Engineer: What surface does the binder cover on this target, a RidA family protein from a Chloroflexota bacterium?

Analyst: It covers a strand, the loops at either end and the tip of a neighbouring helix. The binder, a 68-residue minibinder, lays its second strand alongside the target's, with its own helix close by. All structures and outcomes here are computational predictions, and none comes from an assay.

Engineer: The target sequence is MSPAPSAAQLSSPGGSTRSQPPVRPMSSSTSTGTATTEQPARWRRCAPQSRNRDVGGRMSTDRTITTREAPEPRGPYVHAREHGGLVYVTAQIGRDPKTGDFVKGGFEPEFNQAIDNLEAILKASGSSLDRVVKAQIEFVDESDLDAMNRIYGRRFHEPLPARTSFGVAFLWKGAKVQIDCIAAID

The starting binder is MSEEKMVSIKVPFFLDVDGFPVKIVYQVEVPAGLSEEEKKKIFKEKQKELRKRIEKGMRKAGVKYEFR

In silico complex, binder last:
Amino acid sequence: MSPAPSAAQLSSPGGSTRSQPPVRPMSSSTSTGTATTEQPARWRRCAPQSRNRDVGGRMSTDRTITTREAPEPRGPYVHAREHGGLVYVTAQIGRDPKTGDFVKGGFEPEFNQAIDNLEAILKASGSSLDRVVKAQIEFVDESDLDAMNRIYGRRFHEPLPARTSFGVAFLWKGAKVQIDCIAAID
Amino acid sequence: MSEEKMVSIKVPFFLDVDGFPVKIVYQVEVPAGLSEEEKKKIFKEKQKELRKRIEKGMRKAGVKYEFR
Repeated sequence: MSPAPSAAQLSSPGGSTRSQPPVRPMSSSTSTGTATTEQPARWRRCAPQSRNRDVGGRMSTDRTITTREAPEPRGPYVHAREHGGLVYVTAQIGRDPKTGDFVKGGFEPEFNQAIDNLEAILKASGSSLDRVVKAQIEFVDESDLDAMNRIYGRRFHEPLPARTSFGVAFLWKGAKVQIDCIAAID
Repeated sequence: MSEEKMVSIKVPFFLDVDGFPVKIVYQVEVPAGLSEEEKKKIFKEKQKELRKRIEKGMRKAGVKYEFR
């Protein structure tokens, strides 16, 4: 596990002052001589990764994310919450993020817009549709099932998410479909 | 009740992602008895660490981003 090349020998790109000595991150160089002991290099963390700054906190990667590229939440929730290396994304319906109105044209435009909104939130979280591990879809009209599967199959790629989908009597404000997900954060 | 009381320090970031405003707020739990100076030190250290994490994620997501 190597730290990123932080500046040790780097000539600064882009205008930083010249003669800045490259600052290799404190090399987590572990080797101090050829001890005959068998310390697995991989086991020895390079930095005293004391999580250096975690002294005062049991910090997780917990965070909340909102983006203006998706419709504003209409209640006490956020677009996404990260916990434990996963991001949990609130359900999205086919609303245009700029106007708040449902897109026109029926099920297929609504579902594509819902996925666009989901994708915007994932990107703002540093994730992507390709990192979704679980998706959940609710829809109102059984006759939309084939279109749903076709659009889903075009928007999600290998490795495919685990998926739950089912019909419901209605969705918020007459939406034809909604989708939420859990995705990995790298 | 836990054996040590904790409080949450919020570490917010504001940025543009592909031209859209984005707000990301981390929550960091620290012992409740820390001095203000200790809390400030932790905040600054977390700000630097978490900014790097955000940058890494944005580069992996392939988006244009800029912190405000």

Would V25A+E49Q, in the binder's second strand and helix, count as affinity maturation?

Analyst: No, predicted affinity erodes sharply. Binder Val25 makes backbone hydrogen bonds with target Thr64, while binder Glu49 only grazes target Arg51. The variant has no reliable pose. Alanine keeps the backbone groups but favours strands less than valine, which may matter, though either mutation could be responsible.

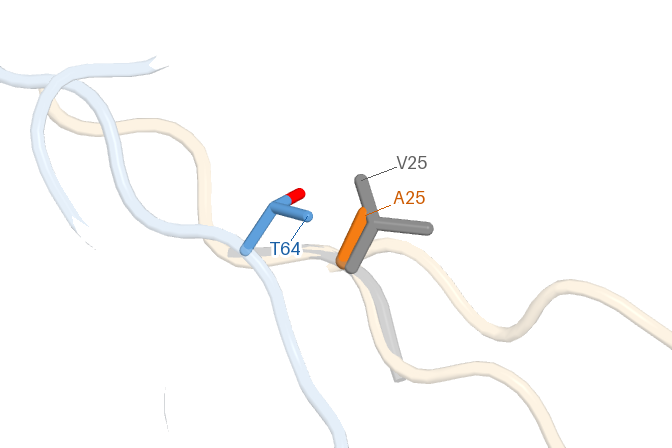
V25A is overlaid on the earlier pose near target Thr64, with the old side chain gray, the new one orange and target residues blue. These views use one predicted model apiece and draw its polar contacts as dashes; some don't hold up in repeat predictions, and the text doesn't count them.

Engineer: Does binding survive Y26Q, in the same strand, intact?

Analyst: No, it is predicted to weaken greatly. Binder Tyr26 rests against target Thr61 and Arg63 and hydrogen-bonds to that arginine. With glutamine, no dependable placement emerges. Glutamine can also form hydrogen bonds, so the broad aromatic face is probably what is missed.

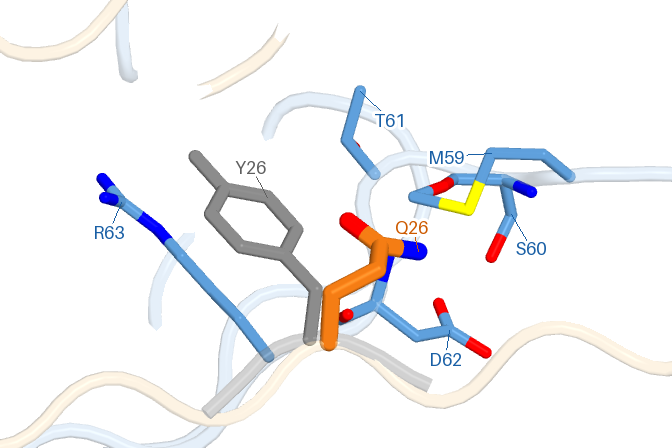
Y26Q is overlaid on the earlier pose beside target Thr61, Asp62 and Arg63.

Engineer: Is F20H+I24D a favourable change for that strand?

Analyst: No, it is computed to be strongly unfavourable. Binder Phe20 lies against target Arg68 and Glu69, and binder Ile24 against target Arg63 and Ile65. The variant's position is uncertain. Aspartate puts a charge beside a hydrophobic isoleucine, and histidine offers a smaller, more polar ring, so both could contribute.

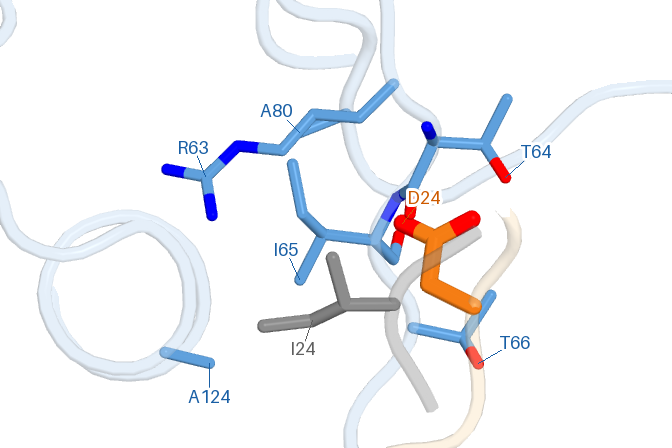
I24D is overlaid on the earlier pose near target Arg63 and Ile65.

Engineer: Would V30A+G57R, in a binder loop and the helix, mature affinity?

Analyst: No, modelled affinity falls. Binder Val30 contacts target Gly56, and binder Gly57 just brushes target Gly126. The variant lacks a trustworthy pose. Alanine offers less packing surface, and the new arginine might be repelled by target Arg63 nearby, but the effects cannot be separated.

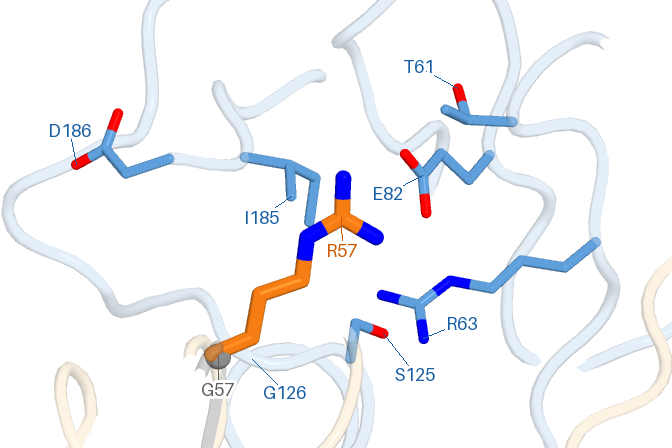
G57R is overlaid on the earlier pose among target Arg63, Glu82, Gly126 and Ile185.

Engineer: Does binding stay intact with F20M alone?

Analyst: No, the prediction is much weaker binding, with no convincing pose. Methionine is still hydrophobic, but it is flexible and has no flat face. I infer that target Arg68 and Glu69 suit the rigid ring of binder Phe20, and that a greasy chain is not enough.

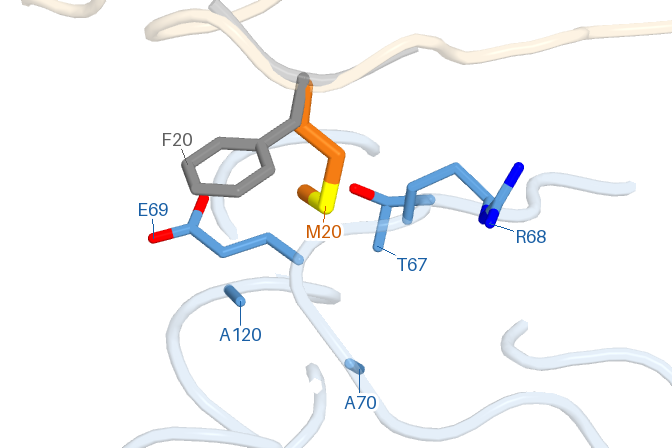
F20M is overlaid on the earlier pose beside target Thr67, Arg68 and Glu69.

Engineer: Is F20E+V30A favourable?

Analyst: No, it is predicted to be very unfavourable, and the binder finds no settled position. Glutamate might seem a partner for target Arg68, but it removes the ring and brings negative charge near target Glu69. Trimming binder Val30 may add to the loss.

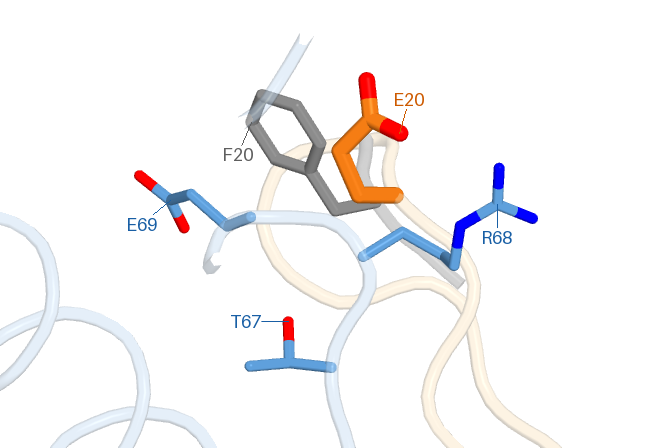
F20E is overlaid on the earlier pose beside target Thr67, Arg68 and Glu69.

Engineer: Would E29F, in the loop just past the strand, mature affinity?

Analyst: No, predicted affinity erodes. Binder Glu29 only skims target Gly56, Gly57 and Arg58. Phe29 instead pairs its backbone with target Ser60, and binder Lys60 gains a salt bridge to target Asp186. Those look like gains, so the contacts do not explain the decline.

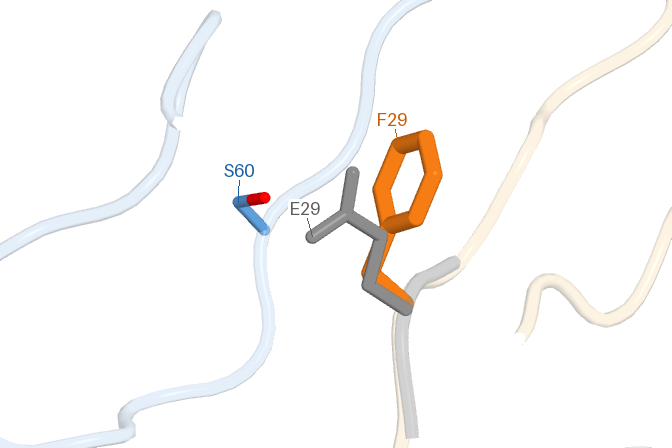
E29F is shown near target Ser60, with the old binder overlaid on the new pose.

Engineer: Does binding survive Y26L+K46Y, in the strand and helix?

Analyst: No, it is expected to weaken severely. Binder Tyr26 normally covers target Thr61 and Arg63, and binder Lys46 leans on target Met59, but this variant cannot be placed reliably. Leucine lacks the ring and hydroxyl, which fits the Y26Q result, although the bulky tyrosine at 46 may also interfere.

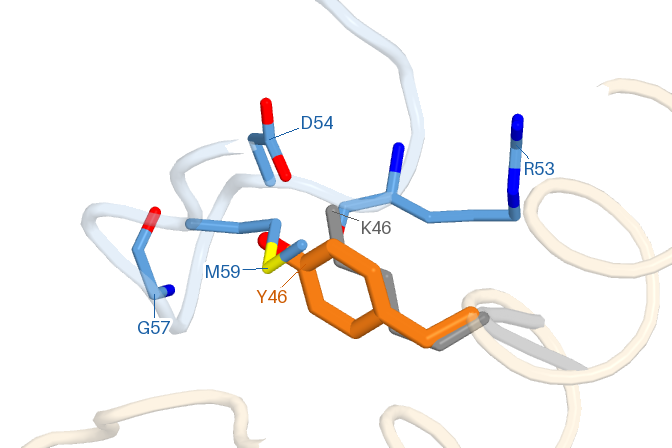
K46Y is overlaid on the earlier pose near target Arg53, Asp54 and Met59.

Engineer: Is D18K+Q27N, at opposite ends of the paired stretch, favourable?

Analyst: Yes, it is predicted to be favourable, and it becomes the working design. Binder Asp18, in a loop, sits near the like charge of target Glu69, whereas Lys18 forms a salt bridge with it. Asn27 keeps the backbone pairing that Gln27 has with target Asp62. Binder Val30 now meets target Met59, and binder Ala61 gains a backbone hydrogen bond to target Lys123. Turning repulsion into attraction is a plausible cause, but neither mutation is tested alone.

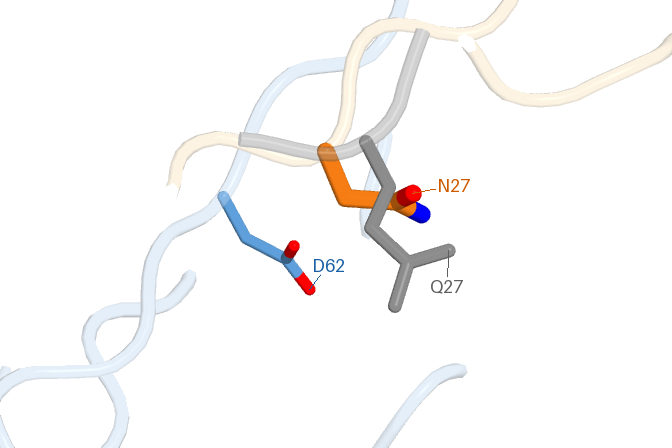
Q27N is shown beside target Asp62.

Engineer: On that working design, would F20H+V22G mature affinity?

Analyst: No, computed affinity drops steeply, leaving no credible pose. Besides replacing the phenyl ring against target Arg68 and Glu69, this removes the side chain of binder Val22, which nestles against target Thr67 and Ala124. Glycine may also loosen the strand, and either mutation could account for the loss.

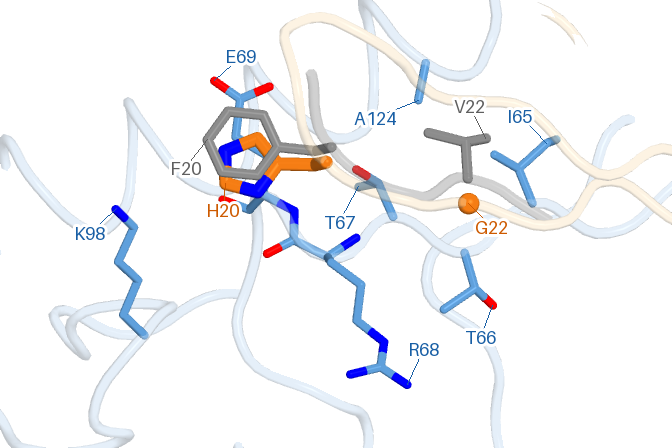
F20H+V22G is overlaid on the earlier pose near target Thr67, Arg68, Glu69 and Ala124.

Engineer: Does binding come through F20L+V30T intact?

Analyst: No, it weakens greatly in the prediction, and the pose is unresolved. Leucine, like methionine, is hydrophobic without being flat, so it may cover target Arg68 and Glu69 poorly. Threonine also puts a hydroxyl where binder Val30 meets the nonpolar target Met59, so position 20 cannot take all the blame.

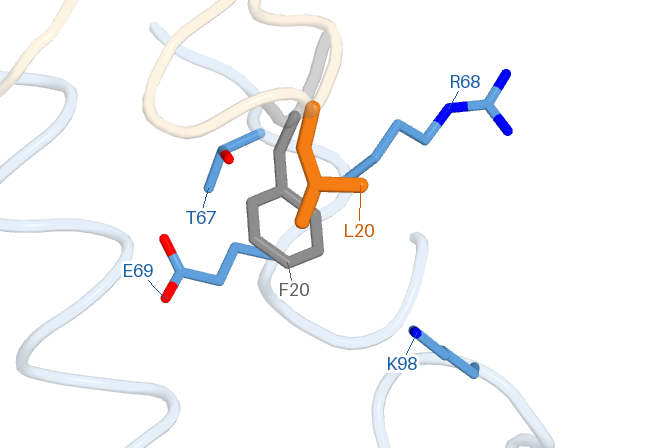
F20L is overlaid on the earlier pose beside target Thr67, Arg68 and Glu69.

Engineer: Is I24L+V30T favourable?

Analyst: No, it is modelled as strongly unfavourable, with no secure placement. Binder Ile24 branches close to the backbone, which suits a strand and may help it fit against target Arg63 and Ile65. Leucine has the same size but branches farther out. Since V30T again comes along and could spoil the contact with target Met59, that explanation is tentative.

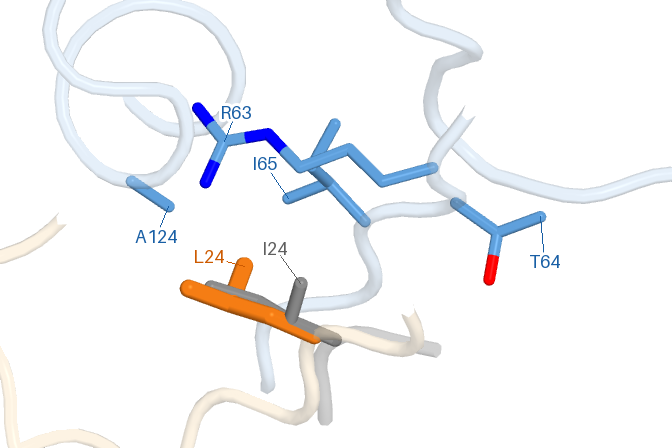
I24L is shown near target Arg63, Ile65 and Ala124.

Engineer: Would K46M, in the helix, be an affinity-maturing change?

Analyst: Yes, predicted affinity improves, and the working design takes on this mutation. By this stage binder Lys46 makes only glancing contact with target Met59, and the same is true of Met46. An uncharged side chain may suit that neighbour better, but the contacts offer no clear explanation.

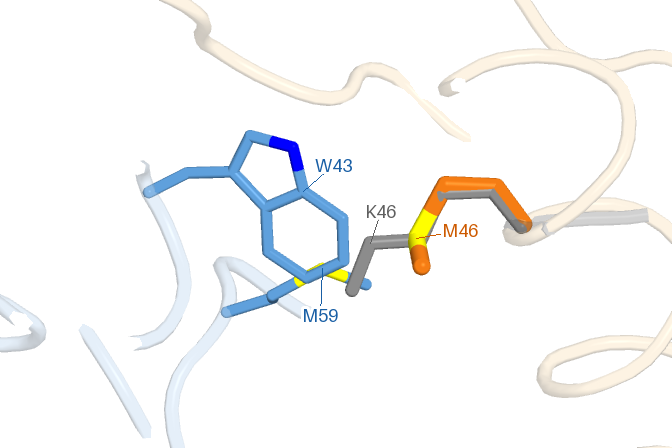
K46M is shown near target Trp43 and Met59, with the old binder overlaid on the new pose.

Engineer: Does binding survive G57M+V63T, in the helix and the loop after it?

Analyst: Yes, and it is predicted to improve, so both mutations join the working design. Where binder Gly57 hardly reaches target Gly126, Met57 lies against target Arg63 and Ile185. Binder Thr63 has only a faint touch on target Lys123, less than Val63 has.

The pose also shifts. Binder Tyr26 gains packing with target Thr61, and binder Met58 with target Gly126. However, binder Ala61 loses its hydrogen bond to target Lys123, and binder Arg53 approaches the like charge of target Arg63. Methionine may fill vacant space and steady the helix better than glycine, but no variant isolates its contribution.

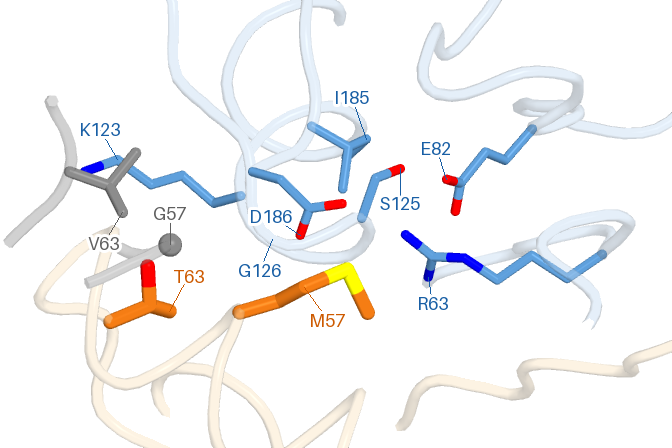
G57M+V63T is shown among target Arg63, Lys123, Gly126 and Ile185.

Engineer: Is K23I, in the middle of the strand, favourable?

Analyst: No, it is predicted to be very unfavourable. Binder Ile23 keeps the backbone pairing of Lys23 with target Thr66, but the pose moves. Binder Tyr26 leaves target Thr61, and binder Asn27 loses a backbone hydrogen bond to target Ser60. Binder Glu4 gains a salt bridge to target Arg42, and binder Lys60 moves away from the like charge of target Arg131, yet these apparently do not compensate. Why isoleucine causes the shift is unclear.

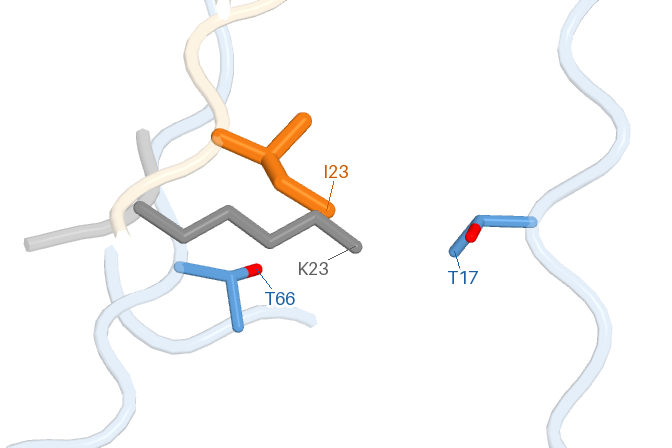
K23I is shown near target Thr17 and Thr66.

Engineer: Which design is best overall?

Analyst: The one carrying D18K+Q27N+K46M+G57M+V63T. It is predicted to bind far better than the starting binder, with a confidently modelled interface.

Its sequence is MSEEKMVSIKVPFFLDVKGFPVKIVYNVEVPAGLSEEEKKKIFKEMQKELRKRIEKMMRKAGTKYEFR

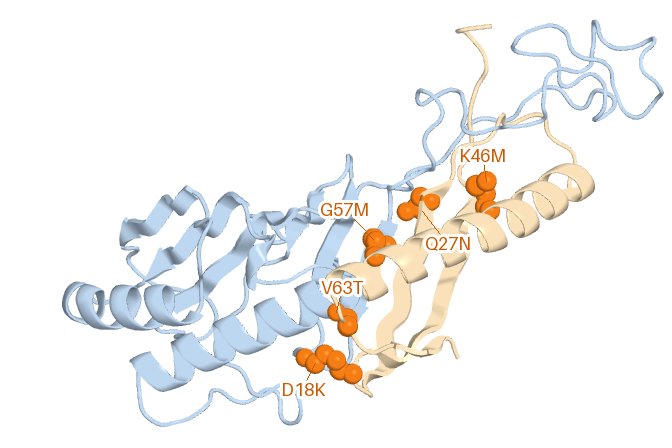
The final complex shows the target in pale blue, the binder in pale orange and side chains that differ from the start as orange spheres.

Engineer: What does this target want from a binder?

Analyst: The predictions favour a strand whose backbone pairs, through binder positions 21, 23, 25 and 27, with target Arg68, Thr66, Thr64 and Asp62. Between these, they favour aromatic Phe20 against target Arg68 and Glu69, and aromatic Tyr26 against target Thr61 and Arg63. The branched hydrophobics Val22 and Ile24 cover target Ala124 and Ile65 respectively, though the evidence for them comes from paired mutations.

Around that strand, the predictions favour methionine at binder position 46. With less certainty about individual credit, they also favour a positive charge at 18 facing target Glu69 and methionine at 57 against target Arg63 and Ile185. They argue against replacing either aromatic ring with the side chains tried here, and against isoleucine at 23 or phenylalanine at 29. Variants that shrink the strand's valines or put charge at 24 also fare poorly in the models.